The target was a protein-tyrosine-phosphatase from Leucobacter, possibly a single domain of it. The site comprised helical stretches around Q-rich and alanine-bearing surface turns, together with a short loop.

Target sequence: MSTVDPIRPFRISFVCSGNICRSPMGEVVLRSLAEQAGLGERFVVTSRGTHGYHVGDPADPRTLVALAECGYDGSAHRAAQVSPADIEQHDLLIALDRGHERRLRSLGADPRRLSLLTAFDPERPADPDVFDPYYSDQHSFDEVLAQVERSSAVLLDRLVARMEE

Starting nanobody: QVQLVESGGGLVQPGGSLRLSCAASGITFYLNPMGWYRQAPGKQRELVARSFLESNIKYADSVKGRFTISRDNDKSTVYLQMNSLKPEDTAVYYCNINARRRGRPGREESWGQGTQVTVSS

A model of the two together, with the target as the first chain:
Amino acid sequence: MSTVDPIRPFRISFVCSGNICRSPMGEVVLRSLAEQAGLGERFVVTSRGTHGYHVGDPADPRTLVALAECGYDGSAHRAAQVSPADIEQHDLLIALDRGHERRLRSLGADPRRLSLLTAFDPERPADPDVFDPYYSDQHSFDEVLAQVERSSAVLLDRLVARMEE
Amino acid sequence: QVQLVESGGGLVQPGGSLRLSCAASGITFYLNPMGWYRQAPGKQRELVARSFLESNIKYADSVKGRFTISRDNDKSTVYLQMNSLKPEDTAVYYCNINARRRGRPGREESWGQGTQVTVSS
Repeated sequence: MSTVDPIRPFRISFVCSGNICRSPMGEVVLRSLAEQAGLGERFVVTSRGTHGYHVGDPADPRTLVALAECGYDGSAHRAAQVSPADIEQHDLLIALDRGHERRLRSLGADPRRLSLLTAFDPERPADPDVFDPYYSDQHSFDEVLAQVERSSAVLLDRLVARMEE
Repeated sequence: QVQLVESGGGLVQPGGSLRLSCAASGITFYLNPMGWYRQAPGKQRELVARSFLESNIKYADSVKGRFTISRDNDKSTVYLQMNSLKPEDTAVYYCNINARRRGRPGREESWGQGTQVTVSS
């Protein structure tokens, strides 16, 4: 009987500025979709911020409300700042907007392992940036979550297709 | 509240084909596992096919190669194409969704009313 090596999980991180509004949505949603597909052990999903202002904080209450309304549980999230080790250890980094993408590239991220989340949005928005709802209302958080959900579903499908090559 | 409306059942001769449809409302279709189950008289309800996203599809062994599940996200509809039908496929076919709850974490199953498929000479 041959020994089968353990499958190394695919490591993916969502990145926004403070890691309390947008990127925790991506982390929670993609992890939940992977688990629902029976692929929970194939993925390690994280999120980070480009800035450290909120390190240790839970997700924004409005992010938690949006997530709970759609049946997700974001209550375990604690904000973390992206580090050089994160950049090296993740197989894919998902930037929520072009500012995050540029910041990650300036920190040394390999462009072959970096994408905008909206690259996976099936609605193909003219604006490739996920709107920052921080200074807006709950409706904006709900709309951002909807965009994150549809984009993450396409992202997961494409990752699974690559695994089967 | 999730609503599932099934259609496309009927009477067909052995070797024939039918296409079942299940239109979903009240949910984000793309984000939830959907599937087809069947129950023949005197039998337990059994999984026929399940689809989650476009890439995660499962079939019962008894229907592999004959049945195909597919989705149309624009119409929020899941289909079951049934080819090479056999008398053993006679059953009530039920659409199923395992949808996330609204307002709190967790999931809840919902079922359609069922559509009869009868395969006989």

Numbering is sequential along each chain. On the target, the site spanned helical residues within S32–A37, A68–C70 and A146–E164, plus the G71–D73 loop. Every structure and binding outcome described here was computed, not measured.

## Step 1: L31V/R102M

Binder L31, in CDR1, rested against target E149, while R102 in CDR3 grazed target A68 and E69. The predicted result was a large loss of affinity. V31 touched target L33 and E149, but binder G106 lost its backbone hydrogen bond to target G71. Either mutation could have been responsible.

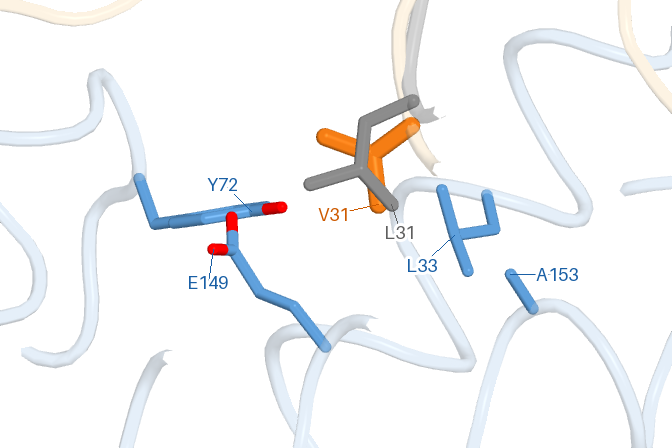
L31V beside target L33, Y72, E149 and A153, with the old side chain gray, the new one orange and the target's residues blue. Here and below, any dashes link polar atoms that lie close in one sampled model; the text goes by what most predictions agree on, which may be fewer bonds.

## Step 2: E54N

In CDR2, binder E54 hydrogen-bonded through its backbone to target D157, despite their like charges. It would seem from the prediction that E54N left affinity lower. N54 hardly reached D157, so losing the bond may have outweighed any relief from repulsion.

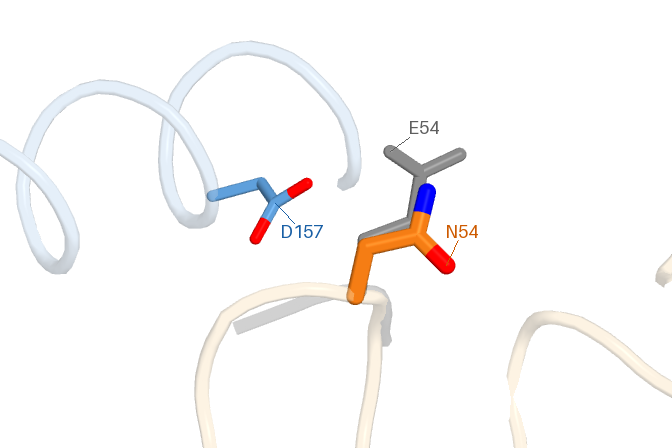
E54N beside target D157.

## Step 3: L31K/N56W

Binder L31 contacted target E149, and N56 in CDR2 lay against target A37, hydrogen-bonding to its backbone. With L31K/N56W, modelled association deteriorated sharply. No reliable binding arrangement emerged, leaving the new charge and the bulky ring equally suspect.

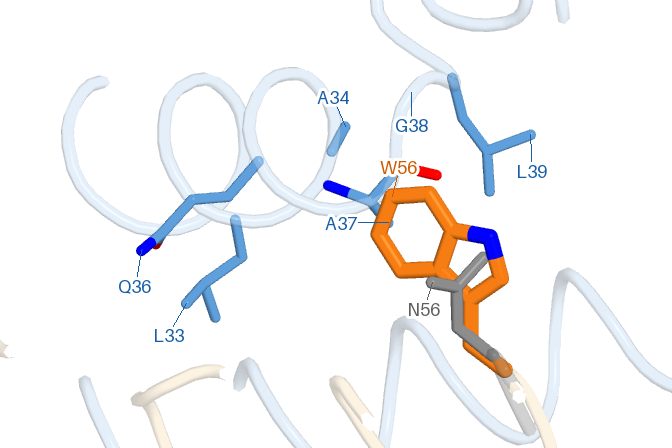
N56W, laid onto the earlier design's pose, near target L33, Q36, A37 and L39.

## Step 4: F52Y

Binder F52, in CDR2, nestled against target L33, Q36 and A37. In the F52Y variant, predicted recognition was far poorer than in the best design so far. The complex could not be modelled with confidence. Tyrosine adds only a hydroxyl, suggesting that this patch had no room or hydrogen-bonding partner for one.

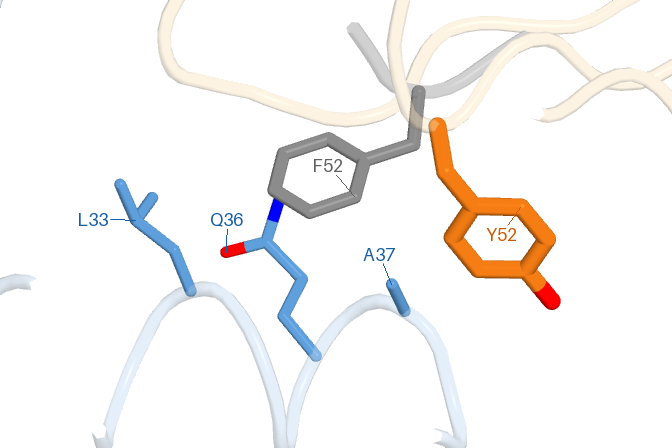
F52Y beside target L33, Q36 and A37.

## Step 5: R100L/P105G

In CDR3, binder R100 hydrogen-bonded to target Q36 and lay along C70, G71 and Y72, while P105 met target Y72 and D73. Predicted affinity was about level, and the starting design was kept. L100 still covered G71 and Y72, but binder R101 and R104 lost their backbone bonds. A new bond from binder N98 to Q36 may have helped compensate.

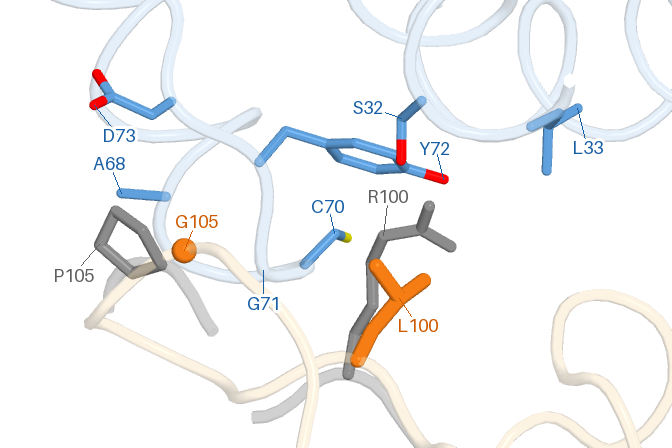
R100L/P105G near target C70, G71, Y72 and D73.

## Step 6: N32H/R100L

Binder N32, in CDR1, only brushed target Q36, to which R100 was hydrogen-bonded. The pair appeared to raise predicted affinity, and both mutations were carried forward. H32 had no lasting target contact, while L100 sat against target G71 and Y72. Leucine plausibly suited the tyrosine ring, but neither mutation was tested alone.

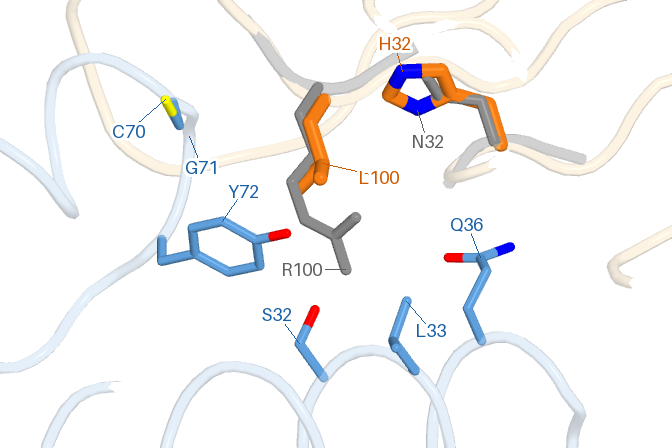
N32H/R100L near target Q36, C70, G71 and Y72.

## Step 7: L31I/R107L

Binder L31 touched target E149, and R107 in CDR3 now hydrogen-bonded to target Q36. With L31I/R107L, computed association weakened greatly. The binder found no dependable placement. Leucine cannot reproduce arginine's side-chain hydrogen bonds, though the altered branching at position 31 could also have mattered.

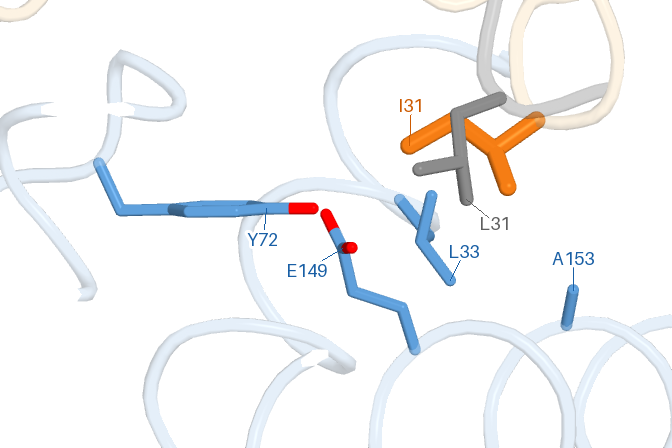
L31I beside target L33, Y72, E149 and A153.

## Step 8: G103E

Binder G103, in CDR3, shared a backbone hydrogen bond with target E69. The G103E variant was predicted to recognize the target much more poorly than the best design so far. Its position on the target was uncertain. Glutamate may have been repelled by E69, or hindered a turn that glycine makes easily.

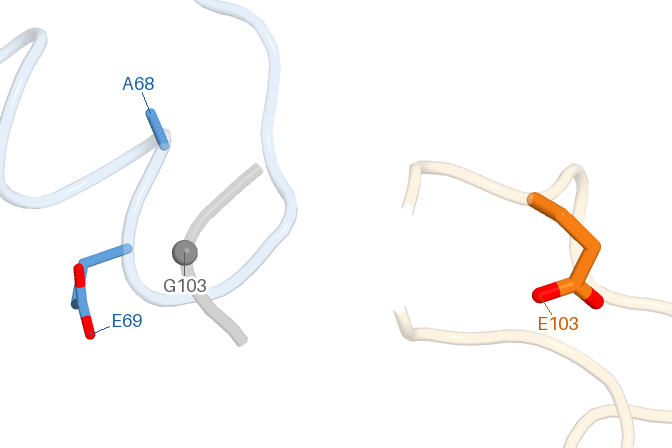
G103E, laid onto the earlier design's pose, beside target A68 and E69.

## Step 9: F52Q/R104Q

Binder F52 covered target L33, Q36 and A37, while R104 bonded backbone to backbone with target A68. Predicted affinity fell steeply. No convincing complex formed. Losing the nonpolar ring would fit step 4, although R104Q may have contributed.

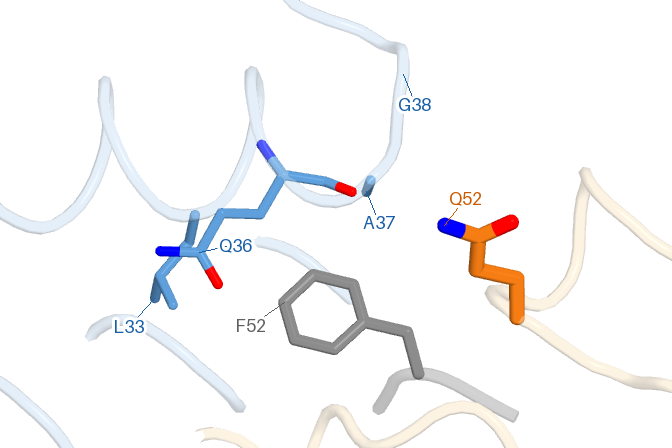
F52Q beside target L33, Q36, A37 and G38.

## Step 10: S55N/G106D

Binder S55, in CDR2, hydrogen-bonded to target D157 and touched V160, while G106 paired with the backbone of target G71. These mutations seemed to leave predicted affinity far lower. The model gave no trustworthy pose. Both enlarged a small residue at a close contact, so either could have caused crowding.

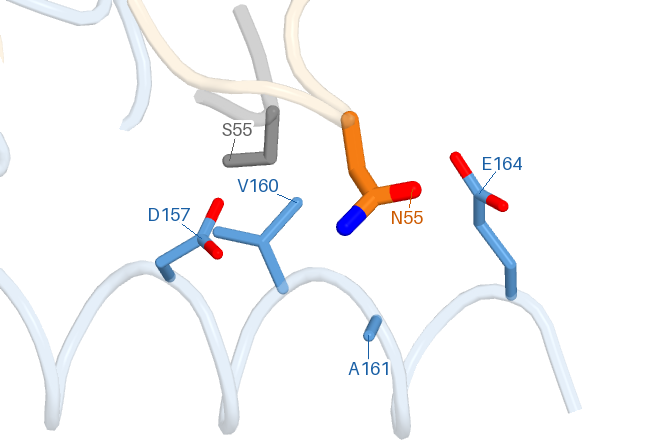
S55N beside target D157, V160, A161 and E164.

## Step 11: N56L

Binder N56 still touched target A37 and hydrogen-bonded to its backbone. With N56L, modelled association improved, and this became the best design so far. L56 gave up that bond but spanned target A37 and V160, and binder S55 gained contact with target A161. Covering this nonpolar patch was probably worth more than the polar bond.

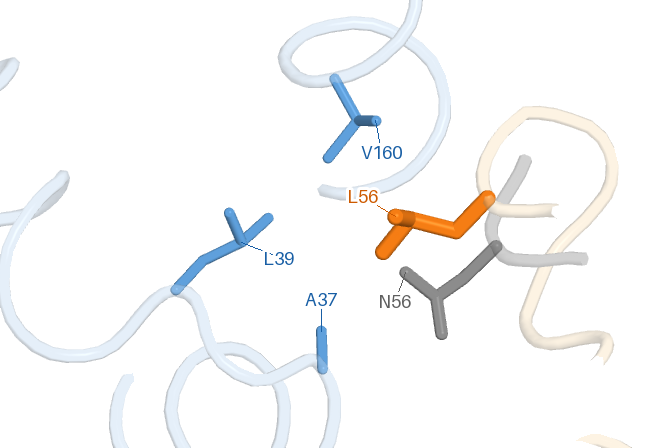
N56L beside target A37, L39 and V160.

## Step 12: R104G

Binder R104 held target A68 through a bond between their backbones. In the R104G variant, computed recognition was poorer than in the best design so far. G104 kept the bond, so the contacts did not explain the loss. Glycine may have loosened the loop.

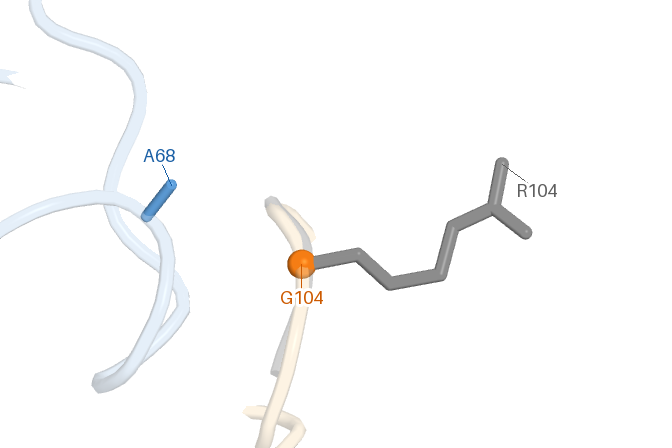
R104G beside target A68.

## Step 13: Y30R/S55A

Binder Y30, in CDR1, lay against target R150 and A153 and hydrogen-bonded to the R150 backbone, while S55 bonded to target D157. The prediction was a loss of affinity. R30 retained only A153, and A55 bonded to D157 through its backbone alone. The missing serine hydroxyl, or an arginine placed near R150, could account for it.

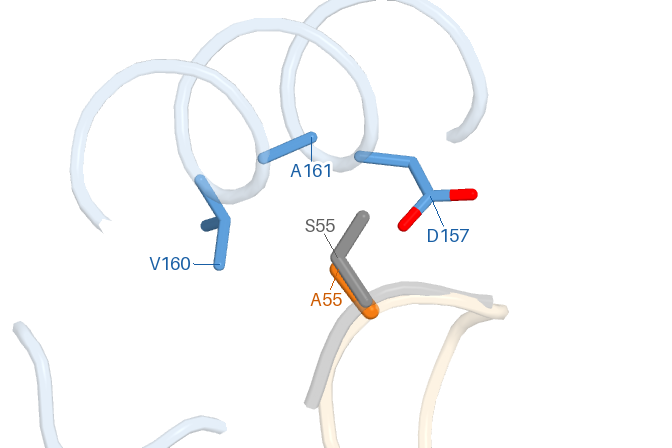
S55A beside target D157, V160 and A161.

## Step 14: H32Q/L56V

Binder H32 had no persistent target contact, whereas L56 bridged target A37 and V160. The pair seemed to leave predicted affinity about where it was, and was not adopted. Q32 likewise stayed clear of the target, and V56 reached both of leucine's partners, suggesting that a smaller aliphatic side chain could serve.

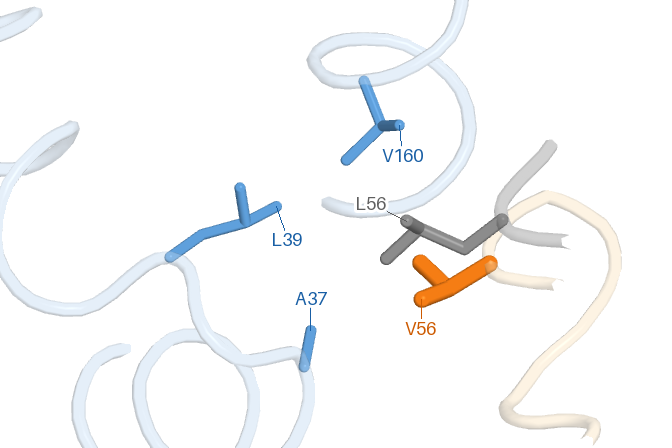
L56V beside target A37, L39 and V160.

## Step 15: G103A/P105L

Binder G103 bonded to the backbone of target E69, and P105 rested on target A68, Y72 and D73. With G103A/P105L, modelled association deteriorated markedly. A103 bonded to A68 instead, L105 kept only D73, and binder R101 and R104 lost their backbone bonds. Those bonds also vanished in step 5, hinting that proline helped shape the loop, though it was never changed alone.

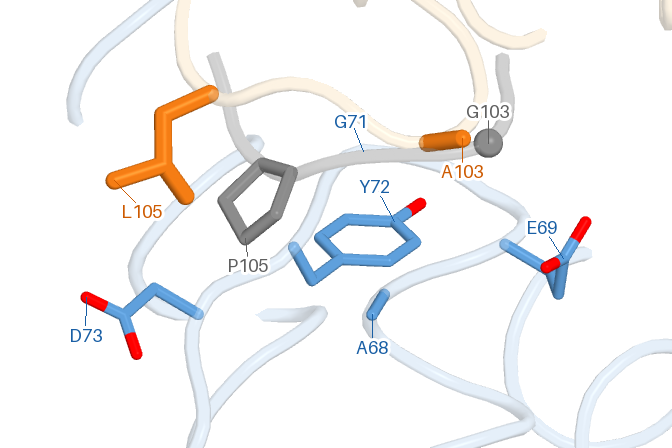
G103A/P105L near target A68, E69, G71, Y72 and D73.

## Step 16: R102T

Binder R102 made only glancing contact with target E69. Predicted recognition by the R102T variant was far poorer than by the best design so far. T102 grazed E69 too, so the contacts offered no explanation. Longer-range attraction between arginine and this acidic region may have mattered, which would also fit step 1.

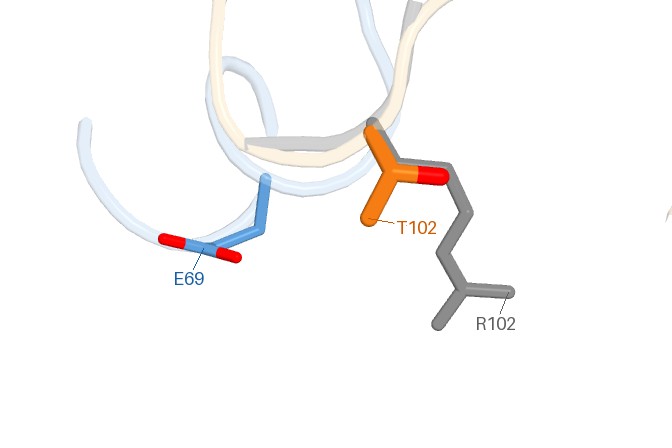
R102T beside target E69.

## Step 17: P33A/R104G

Binder P33, in CDR1, leaned on target Q36, and R104 bonded to the backbone of target A68. Predicted affinity rose, and both mutations were kept. G104 preserved its bond, while the backbones of binder A33 and L31 gained hydrogen bonds to Q36. Because R104G alone had been unfavorable on the same background, the gain pointed to P33A. Replacing proline frees a backbone NH, which probably helped CDR1 engage Q36.

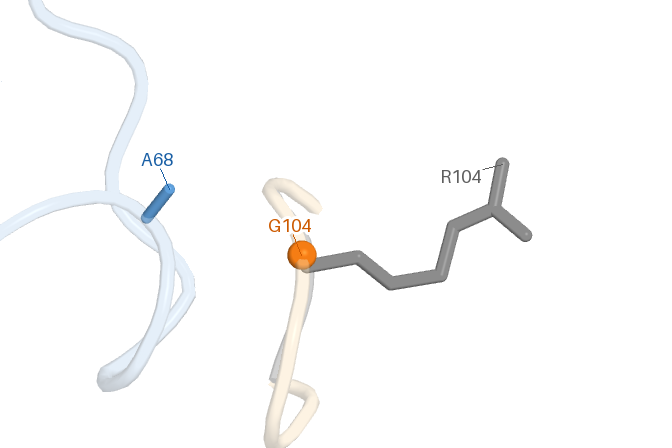
R104G beside target A68.

## What the predictions favor

The best design overall came from step 17 and carried N32H/P33A/N56L/R100L/R104G. It had a confidently modelled interface and was predicted to bind far better than the starting nanobody.

Final sequence: QVQLVESGGGLVQPGGSLRLSCAASGITFYLHAMGWYRQAPGKQRELVARSFLESLIKYADSVKGRFTISRDNDKSTVYLQMNSLKPEDTAVYYCNINALRRGGPGREESWGQGTQVTVSS

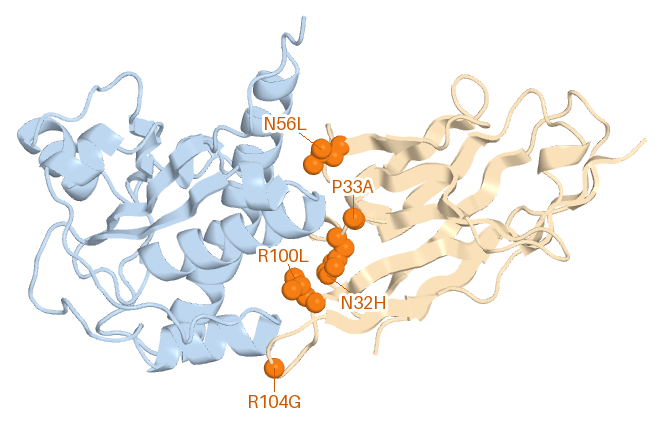
The final complex, with the target pale blue, the binder pale orange and the side chains that differ from the start as orange spheres.

The predictions favored nonpolar cover for target L33, A37 and V160: phenylalanine at binder position 52, and leucine or perhaps valine at 56. Target Q36 was a hydrogen-bonding hub, served by binder R107 and the CDR1 backbone, with alanine preferred to proline at 33. Along the target's R150–D157 stretch, the best design kept binder Y30, L53, E54 and the small hydroxyl side chain of S55.

Target A68–D73 was held largely through backbone hydrogen bonds from CDR3. The favored loop had leucine at 100, arginine at 102, glycine at 103 and 106, and proline at 105, although several of these were tested only in pairs.

The models argued against adding a hydroxyl at binder position 52, putting an acid at 103, or swapping E54 for asparagine simply to remove a like charge. They also cautioned against discarding R102, which mattered despite scarcely touching the target.